User: The target is the DUF4116 domain-containing protein from Acinetobacter kyonggiensis.

Target sequence: MALRKDGMAIRDILNPTSSMCLMAIENNPMSIQFIDNPSKDLCEYAVKLRPYAIQYIDVYYEDLWMKAVEQRAYVIQFLKEYSEKILKYALHCNPLSLKYIKKEFQSEVIINFALSKDATMKKYIR

Starting nanobody, numbered sequentially: DVQLVESGGGLVQPGGSLRLSCAASESIISSNNMAWYRQGPGEQRELVAVILVGGDTVYADSVKGRFTISRDNAKNMVYLLMSNLRPEDTAVYYCNRPNSDPWGQGTQVTVSS

Here is the predicted structure of the unmutated complex.
Amino acid sequence: MALRKDGMAIRDILNPTSSMCLMAIENNPMSIQFIDNPSKDLCEYAVKLRPYAIQYIDVYYEDLWMKAVEQRAYVIQFLKEYSEKILKYALHCNPLSLKYIKKEFQSEVIINFALSKDATMKKYIR
Amino acid sequence: DVQLVESGGGLVQPGGSLRLSCAASESIISSNNMAWYRQGPGEQRELVAVILVGGDTVYADSVKGRFTISRDNAKNMVYLLMSNLRPEDTAVYYCNRPNSDPWGQGTQVTVSS
């Protein structure tokens, strides 16, 4: 199996070993979407290599979200449940994150925080 | 081209320990994720352990708790401390940057039953 050349091929492996999963993610961190019930360690590896892998991690790990947002604030677009802490952290790291925060998550608190960081962000209020 | 030289292998009894070393010809250890791989007789090369630039480590389940990857940025070295060795750990061990060529010659670890 040529996982070191095409990590997405993990989708075709029944019950892959941890070594196979690591090699797949090493090649393409987005391959985590095809790994059933990945361990927290594996999720952390994928996100460290590519923060956008967070969109494929169904279990909510607050510490992992903080790390993903710190690496790339725009991953906030994939947040599935309202979290004032994570939303504020994304805006702290990059106020332009407001552009990518879902309308349903743009509470008064979040909007006021965004504008306190950069008033020009008002154009991204939904 | 970066050259990687693995060393520290040998013949050991089950339950024993070895420390493998990986030297790089250029100062690349501090700026790259580094990994150890192994290849047993008639098998494909498999990933064993990874150390990320920030120092976090990840291990294959088969070695977790027994192997420790580390690095010394000042010496441009990566290490694999192997404890409680088993016959199934018998392999040629290689270090490399993930998704990189070429490979060094590796270092043989033989755990006799």

Expert: All structures and binding changes here are computed predictions, unconfirmed by measurement.

User: The binder's Ala35 in CDR1 has no steady target contact, while Val50 in CDR2 rests against the target's Tyr45. Would A35G/V50T strengthen the grip?

Expert: Yes, predicted binding strengthens, and this becomes the parent. Thr50 still meets Tyr45 and Gly35 makes no steady contact, while the binder's Gln44 loses a hydrogen bond to the target's Met1 backbone. These contacts explain neither the gain nor which mutation supplies it.

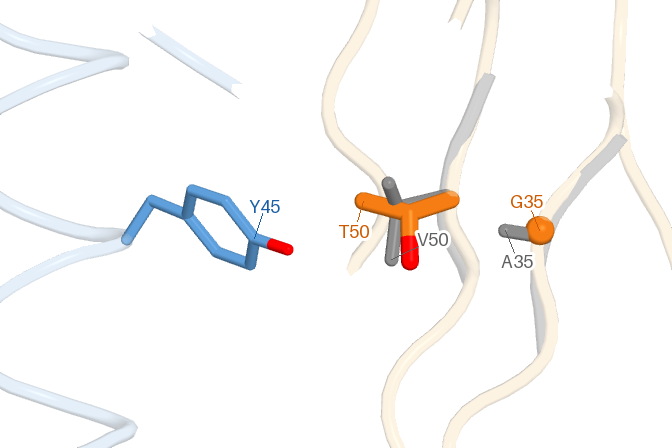
V50T and A35G near the target's Tyr45, with old side chains gray, new ones orange and target residues blue. In every panel, a dashed line is a polar contact in that particular model; some don't hold up in repeat predictions, and the text doesn't count them.

User: Leu52 in CDR2 packs against the target's Tyr45 and Lys48. After L52V, how well does the nanobody bind?

Expert: Probably less well, so Leu52 stays. No reliable binding arrangement emerges. In this parent, the shorter valine may leave too little contact.

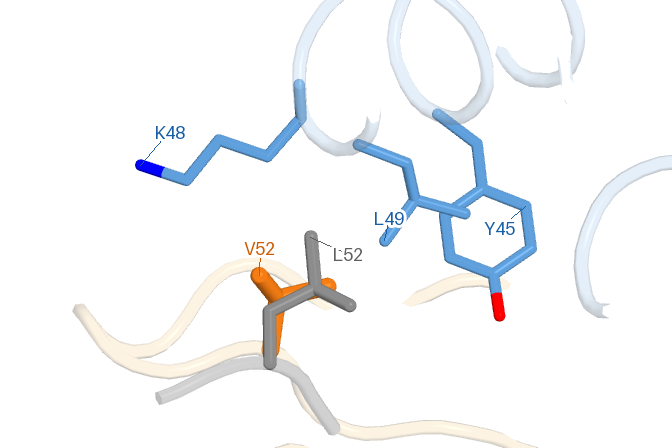
L52V beside the target's Tyr45, Lys48 and Leu49.

User: Met34 in CDR1 has no steady contact, and Asn99 in CDR3 grazes the target's Arg4, Glu26 and Asn27. Can I order M34I/N99G without losing binding?

Expert: Predicted binding holds steady, and the parent stays. Ile34 likewise lacks steady contact, and Gly99 only brushes Arg4. The binder's Asp101 gains a salt bridge to the target's Lys5, while its Glu46 loses contact with the target's Ser19, changes that may cancel.

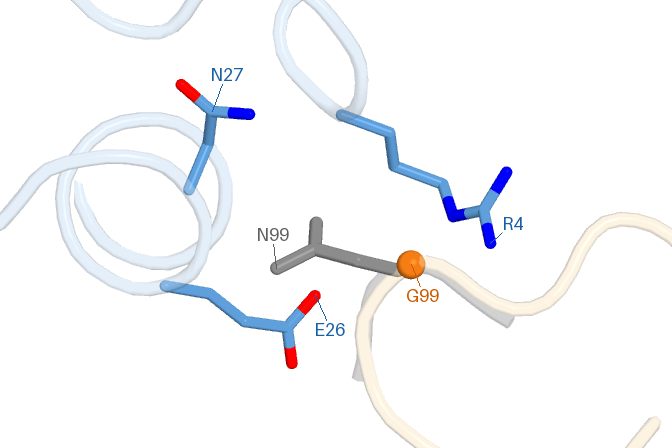
N99G near the target's Arg4, Glu26 and Asn27.

User: Thr50 sits against the target's Tyr45. Is T50F harmful or helpful?

Expert: Very harmful, the prediction says, with no credible placement on the target. Aromatic rings can stack, but this spot probably lacks room for one. Thr50 stays.

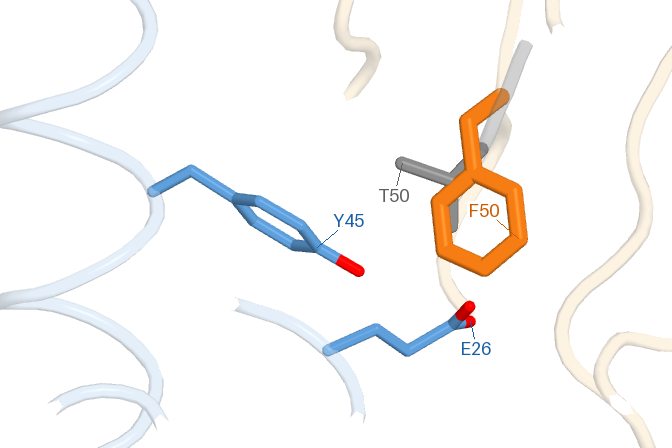
T50F near the target's Glu26 and Tyr45.

User: Asp56 in CDR2 forms a salt bridge with the target's Lys48, and Asn99 still skims Arg4, Glu26 and Asn27. Is binding impaired by D56L/N99G?

Expert: Not at all; predicted binding is enhanced, making this the parent. Leu56 packs against Lys48, Leu52 gains contact with the target's Leu49, and Gly99 brushes Arg4 and Glu26. Covering lysine's hydrocarbon stem may be worth more than an exposed salt bridge. The earlier neutral pair containing N99G points toward Leu56, though without isolating it.

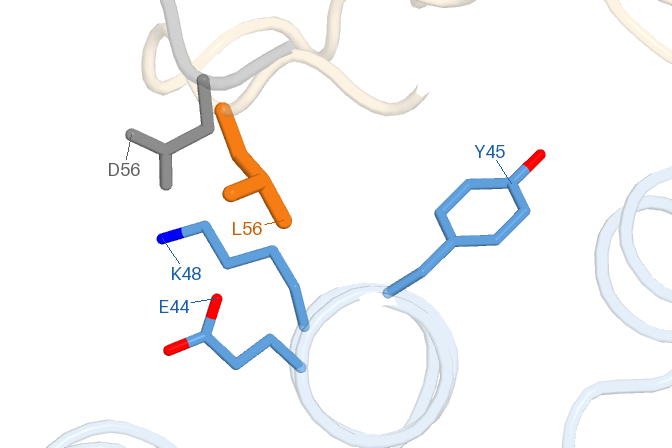
D56L beside the target's Glu44, Tyr45 and Lys48.

User: In CDR3, Gly99 lightly touches the target's Arg4 and Glu26, and Ser100 has a backbone hydrogen bond with Arg4. Does G99F/S100W favour binding or disfavour it?

Expert: It strongly disfavours predicted binding and is dropped. The complex no longer forms convincingly. Either ring could crowd the loop, or losing glycine could restrict its shape.

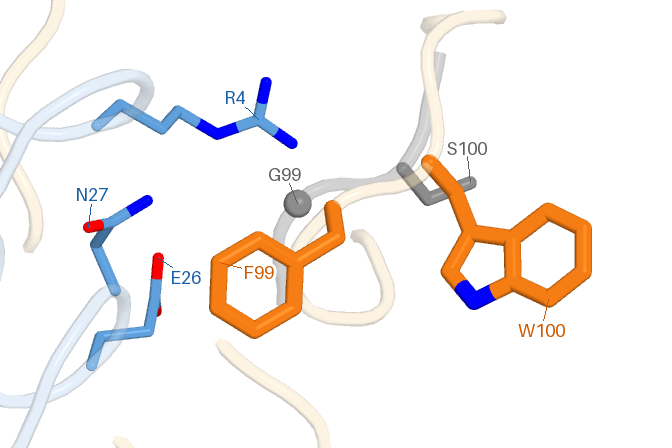
G99F and S100W overlaid on the parent's pose, near the target's Arg4, Glu26 and Asn27.

User: Tyr59 in CDR2 grazes the target's Leu22, and Ser100 has that bond with Arg4. Would Y59S/S100G strengthen the grip?

Expert: No, predicted binding stays roughly level, so the parent is unchanged. Ser59 still grazes Leu22 and Gly100 keeps the backbone bond, although the binder's Asp101 loses its salt bridge to Arg4. Neither original side chain seems essential.

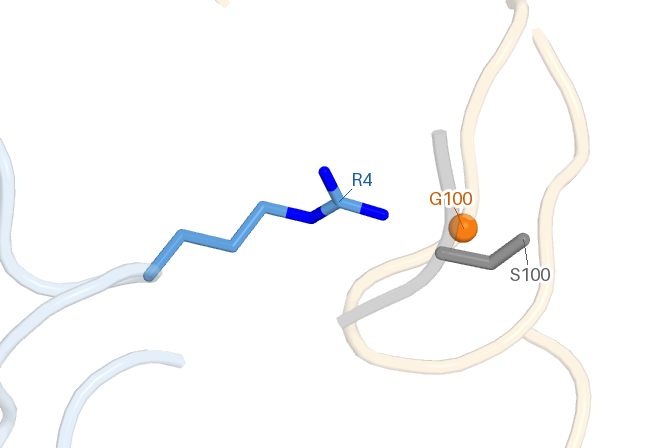
S100G beside the target's Arg4.

User: Leu56 lies against the target's Lys48. How well does the nanobody bind after L56I?

Expert: Probably far less well, so Leu56 remains. Ile56 still packs against Lys48, leaving the drop unexplained by contacts. Isoleucine branches closer to the backbone, which may suit this part of the loop poorly.

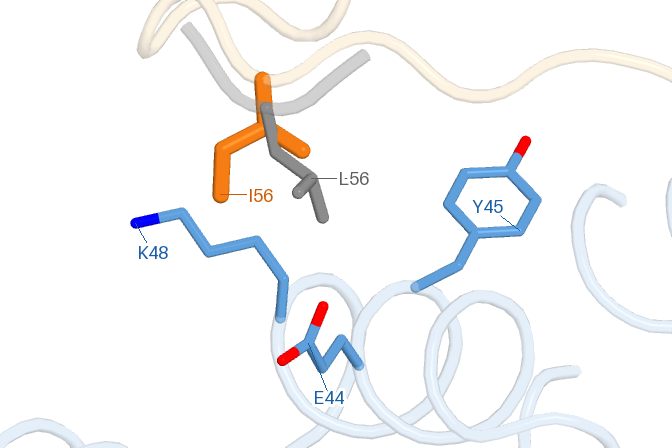
L56I beside the target's Glu44, Tyr45 and Lys48.

User: Leu52 now touches the target's Tyr45, Lys48 and Leu49, and Gly99 skims Arg4 and Glu26. Can I order L52W/G99I without losing binding?

Expert: No, binding likely drops sharply, and the parent stands. No dependable pose is found. Tryptophan may overfill its site, or isoleucine may hinder CDR3; the pair cannot tell us which.

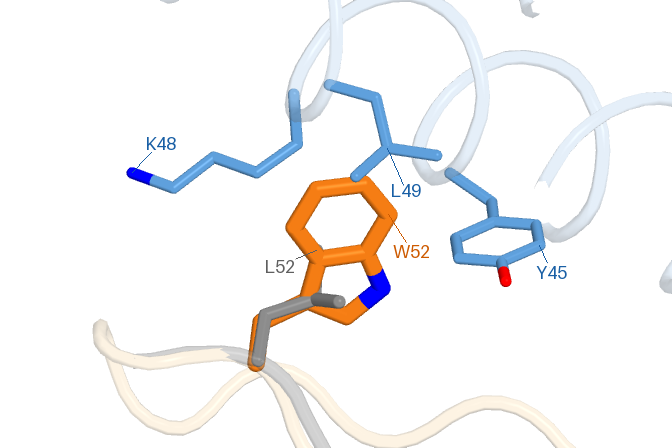
L52W overlaid on the parent's pose, beside the target's Tyr45, Lys48 and Leu49.

User: Asn33 in CDR1 just reaches the target's Leu49, as Tyr59 does Leu22. Is N33K/Y59N harmful or helpful?

Expert: Very harmful, according to the prediction, so both are discarded. The binder finds no clear placement. Since position 59 accepts serine in an earlier pair, the long, charged Lys33 near Leu49 is the likelier cause, though unproven.

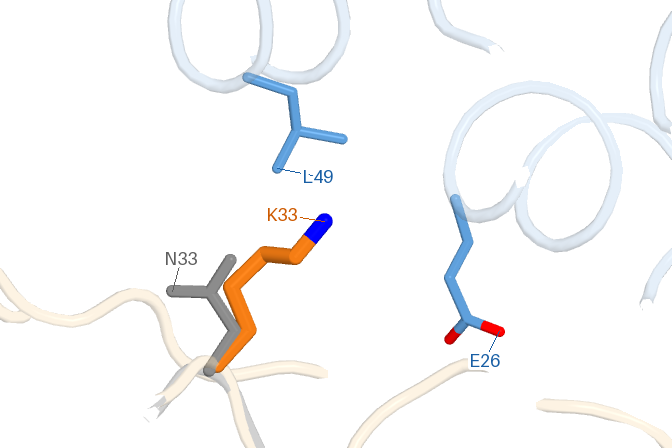
N33K overlaid on the parent's pose, near the target's Glu26 and Leu49.

User: Thr50 contacts the target's Tyr45, and Asp101 in CDR3 forms salt bridges with its Arg4 and Lys5. Is binding impaired by T50V/D101T?

Expert: Yes, predicted binding is impaired, and the parent is kept. Val50 still meets Tyr45, but Thr101 only brushes Arg4. Losing both salt bridges is a plausible cause, although undoing V50T may contribute.

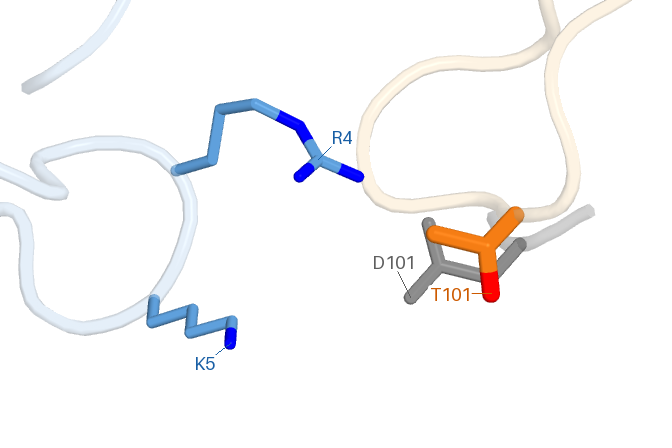
D101T near the target's Arg4 and Lys5.

User: Leu52 packs against the target's Tyr45, Lys48 and Leu49. Does L52Y favour binding or disfavour it?

Expert: It heavily disfavours predicted binding, leaving no trustworthy pose, and is set aside. This single mutation suggests that the site is too tight for an aromatic ring, consistent with the tryptophan pair.

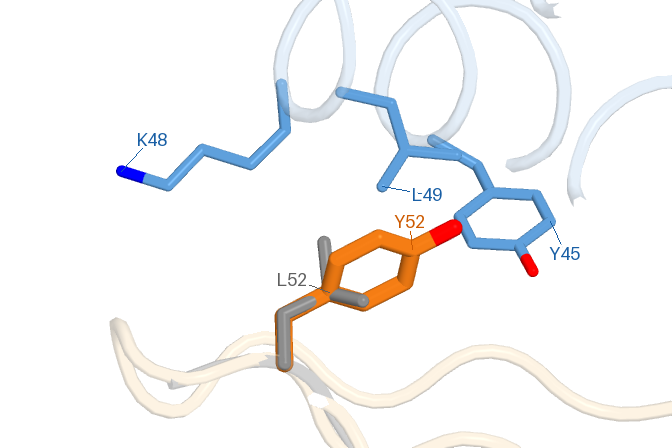
L52Y overlaid on the parent's pose, beside the target's Tyr45, Lys48 and Leu49.

User: With Leu52 on those same target residues and Asp101 bridging Arg4 and Lys5, would L52I/D101E strengthen the grip?

Expert: No, predicted binding is about the same, so neither carries forward. Ile52 keeps Tyr45 and Lys48 but loses Leu49, and Glu101 merely grazes Lys5. The binder's framework Tyr37 gains a hydrogen bond to Arg4, perhaps offsetting the lost salt bridges.

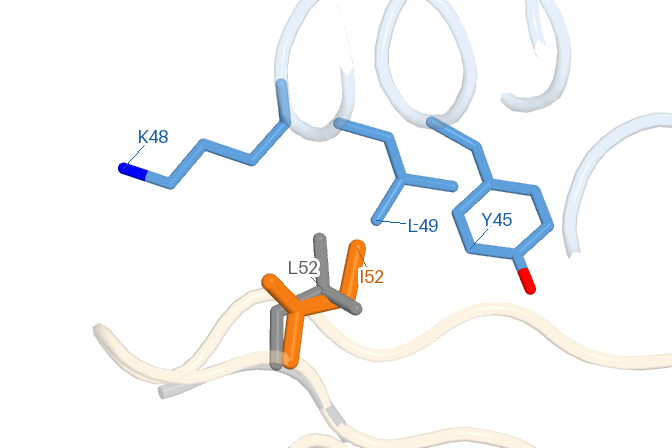
L52I beside the target's Tyr45, Lys48 and Leu49.

User: Leu52 still contacts the target's Tyr45, Lys48 and Leu49. After L52V in this parent, how well does the nanobody bind?

Expert: Probably better than before, and it becomes the parent. Val52 holds Tyr45 and Lys48 but lets go of Leu49. The target's Arg4 trades its salt bridge with Asp101 for packing and a hydrogen bond with Tyr37. The same mutation hurts predicted binding before D56L/N99G, so context matters: Leu56 may now supply enough packing for a smaller neighbour to settle well.

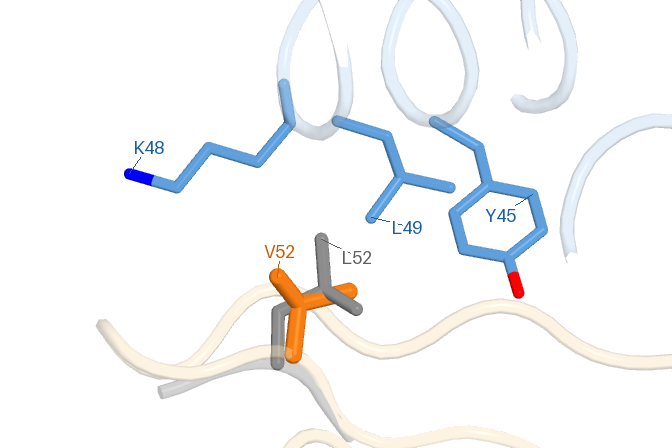
L52V beside the target's Tyr45, Lys48 and Leu49.

User: Val58 in CDR2 rests on the target's Leu22 and Tyr45, and Pro98 in CDR3 on its Glu26. Can I order V58Y/P98Y without losing binding?

Expert: No, binding likely falls steeply, so both are rejected. No convincing complex results. Either tyrosine could crowd an existing contact, and removing proline may also reshape CDR3.

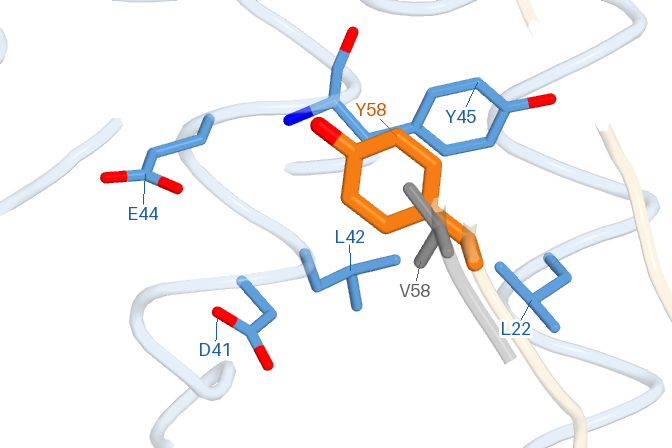
V58Y near the target's Leu22, Asp41, Leu42, Glu44 and Tyr45.

User: Asn33 skims the target's Leu49, and Thr50 lies against Tyr45. Is N33S/T50I harmful or helpful?

Expert: Predicted to be very harmful, with no reliable pose, so the parent stays. Isoleucine may be too large at 50, as phenylalanine seems to be, but both variants replacing Asn33 also fare badly, so the cause is open.

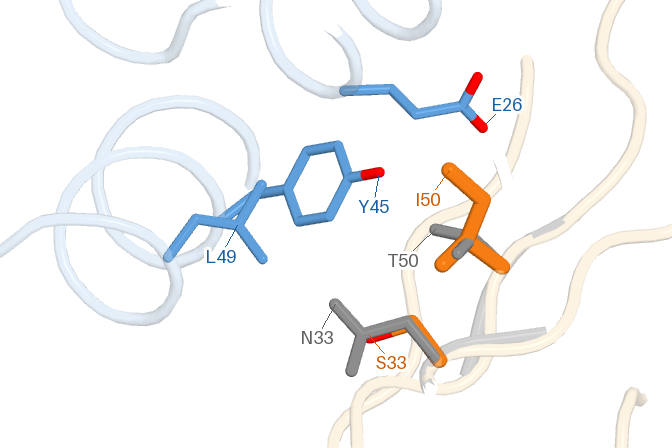
T50I and N33S overlaid on the parent's pose, near the target's Glu26, Tyr45 and Leu49.

User: Which design is best overall?

Expert: The one carrying A35G/V50T/L52V/D56L/N99G. It is predicted to bind far better than the start, with moderate confidence in the modelled interface.

Final sequence: DVQLVESGGGLVQPGGSLRLSCAASESIISSNNMGWYRQGPGEQRELVATIVVGGLTVYADSVKGRFTISRDNAKNMVYLLMSNLRPEDTAVYYCNRPGSDPWGQGTQVTVSS

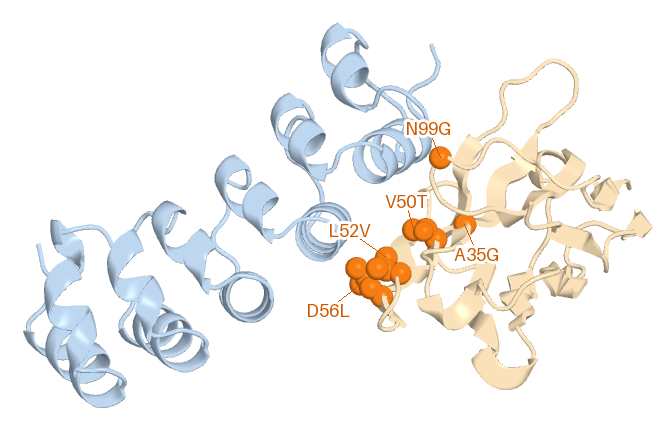
The final complex, with the target pale blue, the binder pale orange and side chains that differ from the start as orange spheres.

User: What does this target want from a binder?

Expert: The predictions favour compact CDR2 side chains against the helical surface bearing the target's Leu22, Tyr45 and Lys48: Thr50, Val58, leucine rather than isoleucine at 56, and Val52 once Leu56 and Gly99 are present.

They also favour keeping the binder's framework contacts, though these are never mutated directly. Tyr37 hydrogen-bonds to the target's Arg4 and Glu26, Trp103 packs against Arg4, Leu47 covers Leu22 and Met23, Ala60 and Asp61 meet Ser19 and Ser18, and Lys64 pairs with Asp41.

In CDR3, the favoured design rests Pro98 on the target's Glu26 and holds its Arg4 and Lys5 loop through backbone hydrogen bonds involving Arg97, Gly99 and Ser100, with Asp101 bridging to Lys5.

The predictions argue against aromatic rings at 50 and 52. With less certainty, because those mutations come in pairs, they also discourage bulk at 58 and 98 to 100, replacing Asn33, and removing the charge at 101.